Mutating a minibinder against a two-component system response regulator

The target is a two-component system response regulator from Candidatus Taylorbacteria.

Target sequence: MRYNTNTMNDKALAGIKMVWVEDDKFLANMVGKRMTETGAELVQVVDGAKAFDVVKATQPQVVVLDLLMPNVDGFEILRKIKSNEDTKHIPVIVLSNLGQKSEVDRAKELGAEKFIIKATVGLDQIVPEIVHALKKN

Starting binder sequence: MSLQDAKDMLNYAKEVYGRAGSISNKMFRKKTEVVGDALFEIGGEKWKRNYDQLIAAAQAKDYKRIFELLDKVIKDLKKEIKRLQ

Predicted complex (target, then binder):
């Protein structure tokens, strides 16, 4: 078996419409370049206050929600998505730097599809999790 | 990590370090975590220690430590850029 991690992620998300919520423009730009290589139709939201409206208008197949947003409560975004009839079916993958039990429990209670601790995975390892979420839904 | 990614991260880390007195402490901590996130998410396992230290210092509000760690990151990125050239 030949290992080629870049090839394994290439086009893995071809044709998949995804909303990625991340409020730092530098990080969003770096992540965006990597996600474009997967073939995803990526909509990035850097203004967290607009995240729910963008999700509703876009109707993506998956939302990735980074909780590192000091001025916006990411759990409130998750709650809005999961309480609205037009969006509650959309799987939401939550990213956090720390996986404190209270954060994990709260995300689960609010209906997150998956909680990923960023310290345990690199960006290329998140792509299979997105694929798994899409297959379950 | 590409040479251009390393240069972009170096410029960003320098800006965070230099702008600390002109932004709020809360924003400085956020940007410190962004430096860590970028290093690990884009640069991979090689940068895990830098990431862990930056996140811990930011969450502890240990500003003296944050400056030490950012200075170390800047030095490490300069070495990486030389290696990639």
């Amino acid at each position: 078996m030949r290992y080629n991690t870049n090839t394994m992620n290439d086009k893995a998300l071809a044709g998949i419409k995804m909303v990625w919520v991340e409020d730092d423009k530098f990080l969003a730009n770096m992540v965006g370049k990597r996600m474009t290589e997967t073939g995803a139709e990526l909509v990035q939201v850097v203004d967290g206050a607009k995240a729910f409206d963008v999700v509703k208008a876009t109707q993506p197949q998956v939302v990735v929600l980074d909780l590192l947003m000091p001025n916006v409560d990411g759990f409130e975004i998750l709650r809005k998505i999961k309480s609205n009839e037009d969006t509650k079916h959309i799987p939401v993958i939550v990213l956090s730097n720390l996986g404190q039990k209270s954060e994990v429990d709260r995300a689960k209670e609010l209906g997150a599809e998956k909680f990923i601790i960023k310290a345990t995975v690199g960006l290329d390892q998140i792509v299979p999790e997105i694929v798994h979420a899409l297959k379950k839904n | 990590m590409s040479l251009q990614d390393a240069k972009d991260m170096l410029n960003y880390a320098k800006e965070v370090y230099g702008r600390a007195g002109s932004i709020s402490n809360k924003m400085f901590r956020k940007k410190t975590e962004v430096v860590g996130d970028a290093l690990f998410e884009i640069g991979g396992e090689k940068w895990k220690r830098n990431y862990d230290q930056l996140i811990a210092a930011a969450q502890a509000k240990d500003y003296k430590r944050i400056f030490e760690l950012l200075d170390k990151v800047i030095k490490d990125l300069k070495k990486e850029i030389k290696r990639l050239q």

All structures and outcomes here are computed predictions, and none has been tested by experiment.

In round 1, M9I/E45P makes predicted binding stronger. On the binder's first helix, M9 rests against target M30, and I9 keeps that contact while also reaching target F26. Binder position 45, in a loop, has no lasting contact as either glutamate or proline. A branched side chain may fit this hydrophobic patch better, but the two mutations are not tested separately. Both are carried forward.

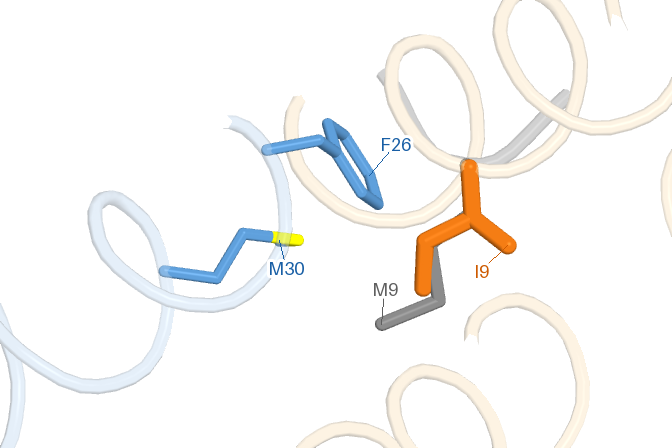
M9I beside target F26 and M30, with the old side chain in gray, the new one in orange and target residues in blue. Here and below, any dashes link polar atoms that lie close in one sampled model; only those that persist from model to model count as bonds in the text.

In round 2, the Y12T change within the binder greatly decreases its predicted affinity for the target. Y12, on the first helix, lies against target F26 and hydrogen bonds to target D24. Threonine still touches F26 but loses the hydrogen bond, probably because its hydroxyl sits too close to the backbone to reach. A new contact between binder A38 and target F26 does not compensate, and Y12 stays.

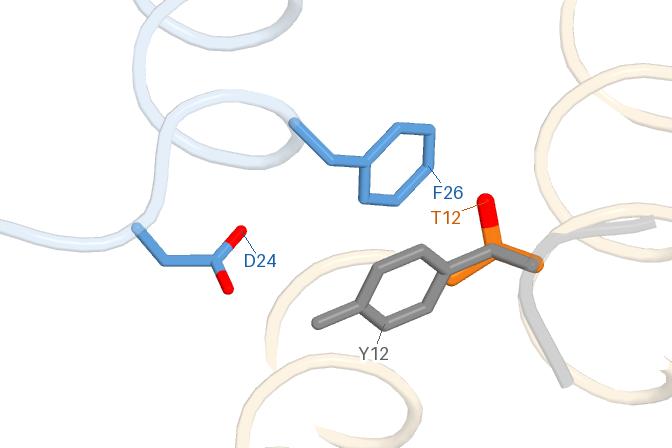
Y12T with target D24 and F26.

If the binder undergoes K26M/K48V in round 3, its complex with the target is expected to form far less readily. K26, on the second helix, leans on target P70 and hydrogen bonds to its backbone, while methionine, with no side-chain donor, does neither. On the third helix, valine loses the light touch of K48 on target A119. Binder K30 also loses its salt bridge to target E22 and its packing against L68, suggesting that the disturbance spreads. Neither mutation is kept.

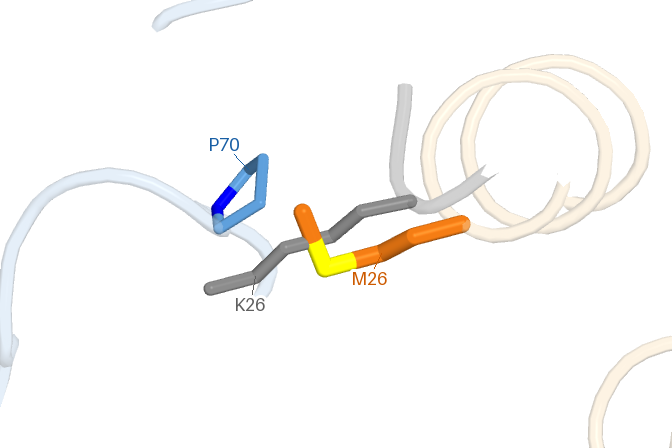
K26M with target P70.

In round 4, D8I appears strongly detrimental to modelled binding. D8, on the first helix, only grazes target F26, whereas isoleucine settles against it. Binder V34 also gains contact with that ring, but binder I9 loses it. The added hydrophobic group may rearrange the packing around F26 without improving it, though the contacts do not explain so large a loss. D8 stays.

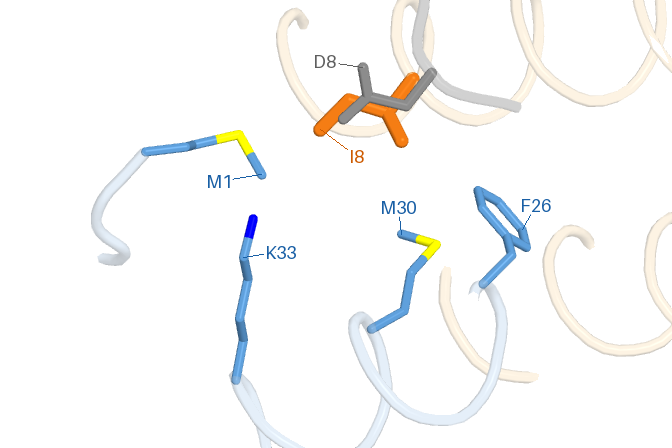
D8I with target M1, F26, M30 and K33.

Against the target, Y51L in round 5 makes for a better predicted binder. Y51, on the third helix, hydrogen bonds to target N97 and the backbone of A119, and also presses against A119. Leucine keeps only the packing. Binder D37 is no longer near the like charge of target D66, while binder E41 loses its salt bridge to target K118. A smaller nonpolar residue may let the helices settle with less repulsion. Y51L joins the best design so far.

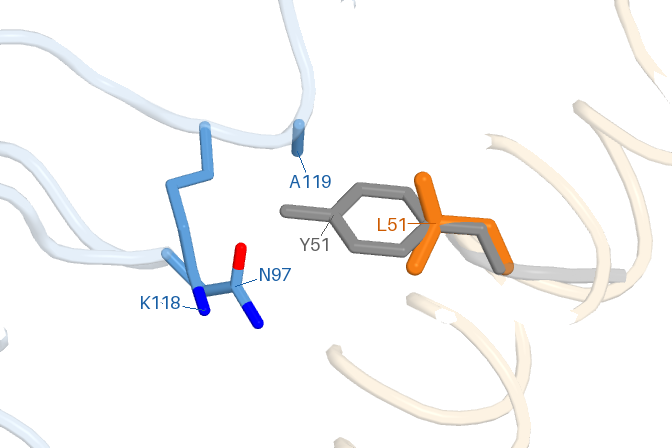
Y51L with target N97, K118 and A119.

The predicted consequence of I9S/M27D in round 6 is weakened binding. In the best design so far, binder I9 only brushes target F26, and serine does the same. On the second helix, M27 rests on target P70, and aspartate trades this for a hydrogen bond to target N71. Both mutations remove hydrophobic surface, which the new bond may not repay. Both are dropped.

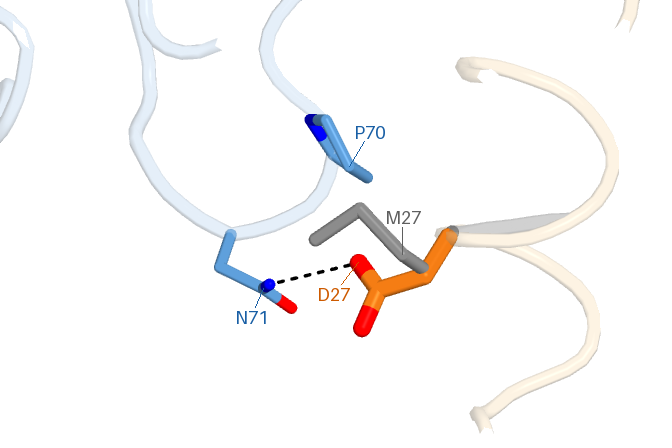
M27D with target P70 and N71.

In round 7, R49K makes essentially no difference to computed binding. Neither arginine nor lysine holds a contact with the target from this third-helix position, and the positive charge is conserved. The binder keeps R49.

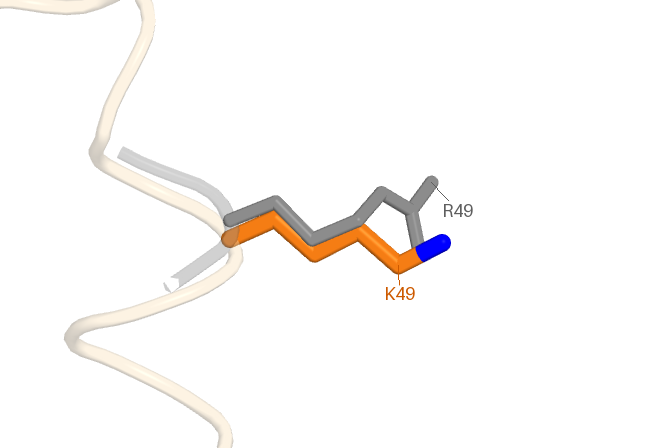
R49K, with no target residue near enough to be drawn.

In round 8, the D8V/L51M change within the binder sharply decreases its predicted affinity. Valine sits more closely against target F26 than D8 does, and binder V34 again picks up that ring. Methionine touches target A119 as leucine does, but binder K48 loses a hydrogen bond to the A119 backbone. The resemblance to D8I suggests that position 8 contributes, although L51M may share the blame. Neither is kept.

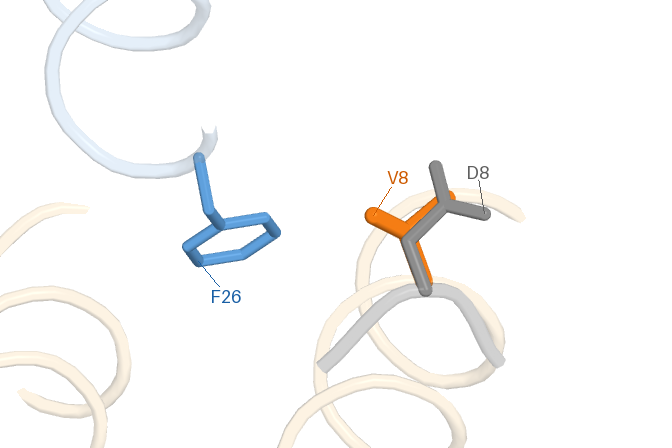
D8V with target F26.

If the binder undergoes K30D/E41Y in round 9, its complex is predicted to form less readily. Both positions are on the second helix. K30 forms salt bridges with target E22 and D23, hydrogen bonds to the L68 backbone and lies along L68 and P70. Aspartate retains only a faint contact with P70, and binder K26 loses its hydrogen bond there. E41 hydrogen bonds to the backbone of target L123, while tyrosine nestles among target L27, V31, K118, L123 and I126 and bonds to L123 backbone to backbone. Reversing the charge beside an acidic patch plausibly outweighs this packing, but E41Y is not tested alone. The pair is discarded.

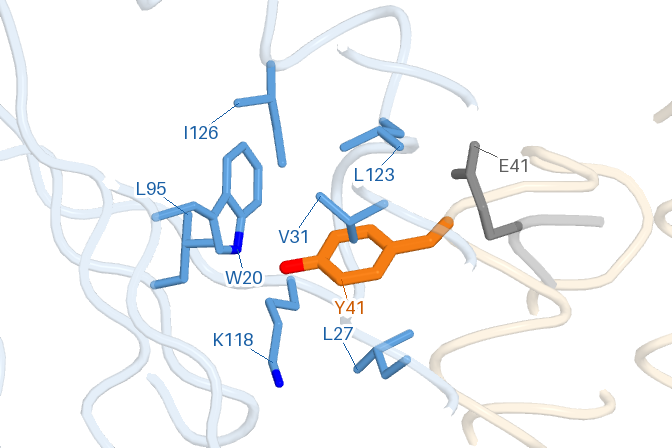
E41Y among target W20, L27, V31, L95, K118, L123 and I126.

In round 10, E41Q appears beneficial to predicted binding. Where glutamate bonds only to the backbone of target L123, glutamine hydrogen bonds to the backbones of target K118, V121 and L123 and fits against G122 and L123. An amide can both donate and accept hydrogen bonds, which probably suits this stretch of backbone better than a carboxylate does. Binder F40 also gains contact with target T120, and binder I42 with target R34. E41Q is carried forward.

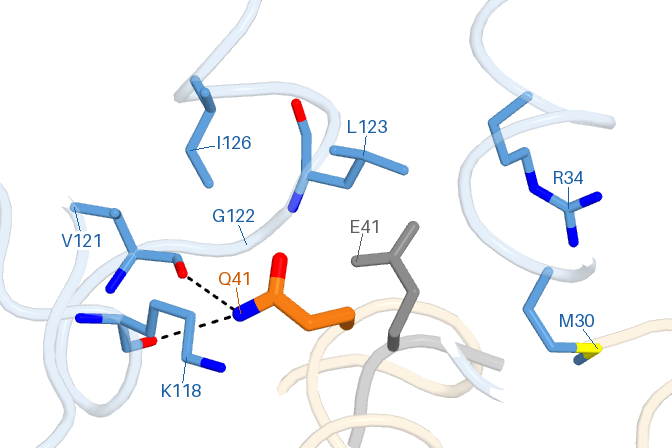
E41Q with nearby target residues, including K118, V121, G122 and L123.

Against the target, M27L/V34Y in round 11 makes for a far worse predicted binder. Leucine loses the contact of binder M27 with target P70. V34, in the middle of the second helix, touches target D24 and L27, and tyrosine adds packing against L68 and hydrogen bonds to D23 and the L68 backbone. However, binder K30 loses its own bond to that backbone and its salt bridge to target E22, and binder I9 leaves target F26. The large ring may be displacing K30. Neither mutation is retained.

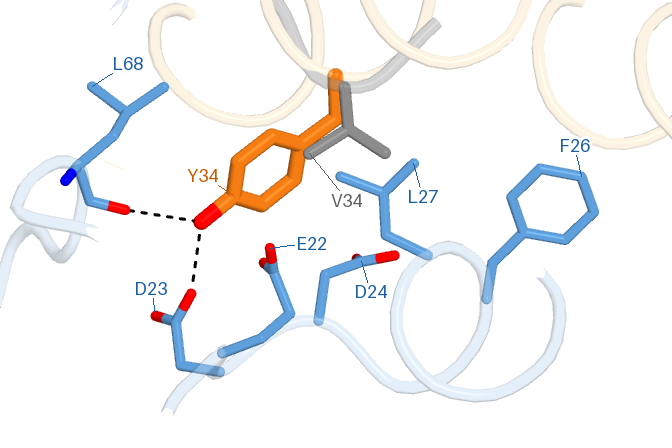
V34Y with target E22, D23, D24, F26, L27 and L68.

The modelled consequence of V34A/F40I in round 12 is greatly weakened binding. Alanine still meets target D24 but no longer reaches L27. F40, also on the second helix, covers target A119, T120 and V121, whereas isoleucine only skims that region. Binder Q41 gains a backbone-to-backbone bond with target L123, but binder K26 lets go of target P70 and binder D5 loses its salt bridge to target R34. Both smaller side chains probably leave gaps, and both are rejected.

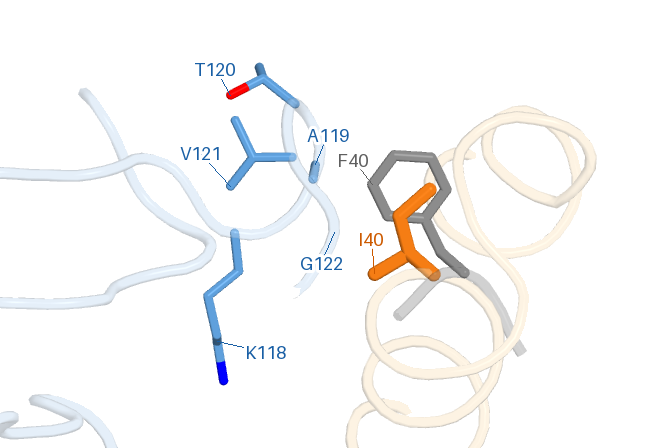
F40I with target K118, A119, T120, V121 and G122.

In round 13, I9A/D37Q makes predicted binding weaker. Binder I9 contacts target F26 and M30, while alanine scarcely reaches F26. On the second helix, D37 forms a salt bridge with target K118 and a hydrogen bond with N97. Glutamine keeps the packing against target L27 and K118 but swaps those polar links for a bond to the K118 backbone. Binder A38 and Q41 gain contacts as binder D5 and F40 lose some. Lost bulk, lost charge or both could be responsible, and the pair is dropped.

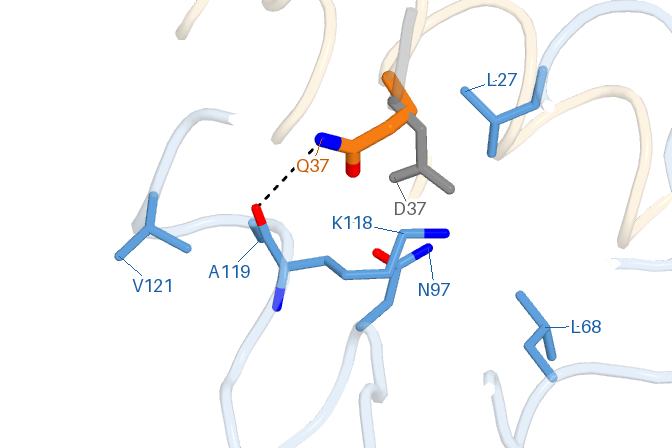
D37Q with target L27, L68, N97, K118, A119 and V121.

In round 14, the L51Q change within the binder decreases its computed affinity. Glutamine meets target A119 as leucine does, but binder F40 loses touch with target T120. A polar amide is probably a poorer partner for the methyl group of alanine, consistent with leucine also outdoing the hydrogen-bonding tyrosine. L51 stays.

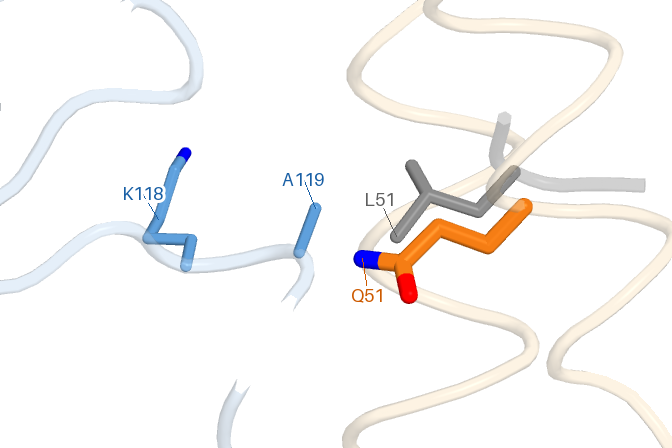
L51Q with target K118 and A119.

If the binder undergoes D8M/Y12W in round 15, its complex is expected to form much less readily. Both positions contact target F26 before and after, but tryptophan loses the hydrogen bond and packing that Y12 has with target D24. Binder D5 also loses its salt bridge to target R34. This echoes both Y12T and D8I, so either mutation could account for the result. Neither is kept.

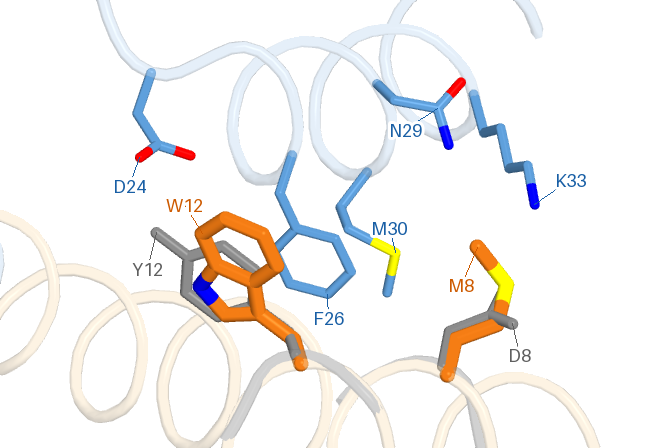
Y12W and D8M with target D24, F26, N29, M30 and K33.

In round 16, Q59I appears largely inconsequential for predicted binding. From the third helix, glutamine and isoleucine both lie against target L98, so the extra hydrophobicity seems to add little. Q59 stays.

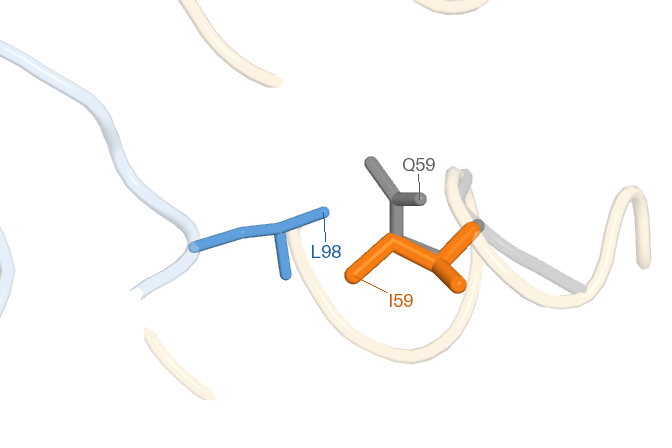
Q59I with target L98.

The best design overall carries M9I/E41Q/E45P/Y51L. It is predicted to bind far better than the starting design, and its interface is modelled with confidence.

Final binder sequence: MSLQDAKDILNYAKEVYGRAGSISNKMFRKKTEVVGDALFQIGGPKWKRNLDQLIAAAQAKDYKRIFELLDKVIKDLKKEIKRLQ

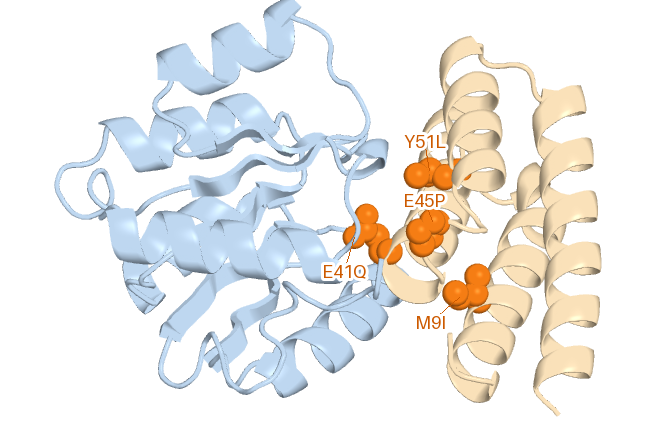
The final complex, with the target in pale blue, the binder in pale orange and the side chains that differ from the start as orange spheres.

The predictions favor a binder whose second helix carries the interface and matches the target's charges. Binder K30 and K31 face acidic target E22, D23 and D24, binder D37 pairs with target K118, and binder K26 and M27 hold target P70. Binder position 41 does best with a neutral amide that bonds to the target backbone from K118 to L123. Valine at 34 and an aromatic ring at 40 supply packing. Of these preferences, only glutamine at 41 is isolated by a single mutation.

On the binder's first helix, the predictions favor a hydrophobic residue at 9 against target F26 and M30, tyrosine at 12 to reach target D24, and aspartate at 8. On the third, they favor leucine at 51 against target A119, while 49 and 59 tolerate the mutations tried. They disfavor hydrophobic residues at 8, polar residues at 51, and changes that pull binder K30 or Y12 from their acidic partners, even when new contacts form in exchange.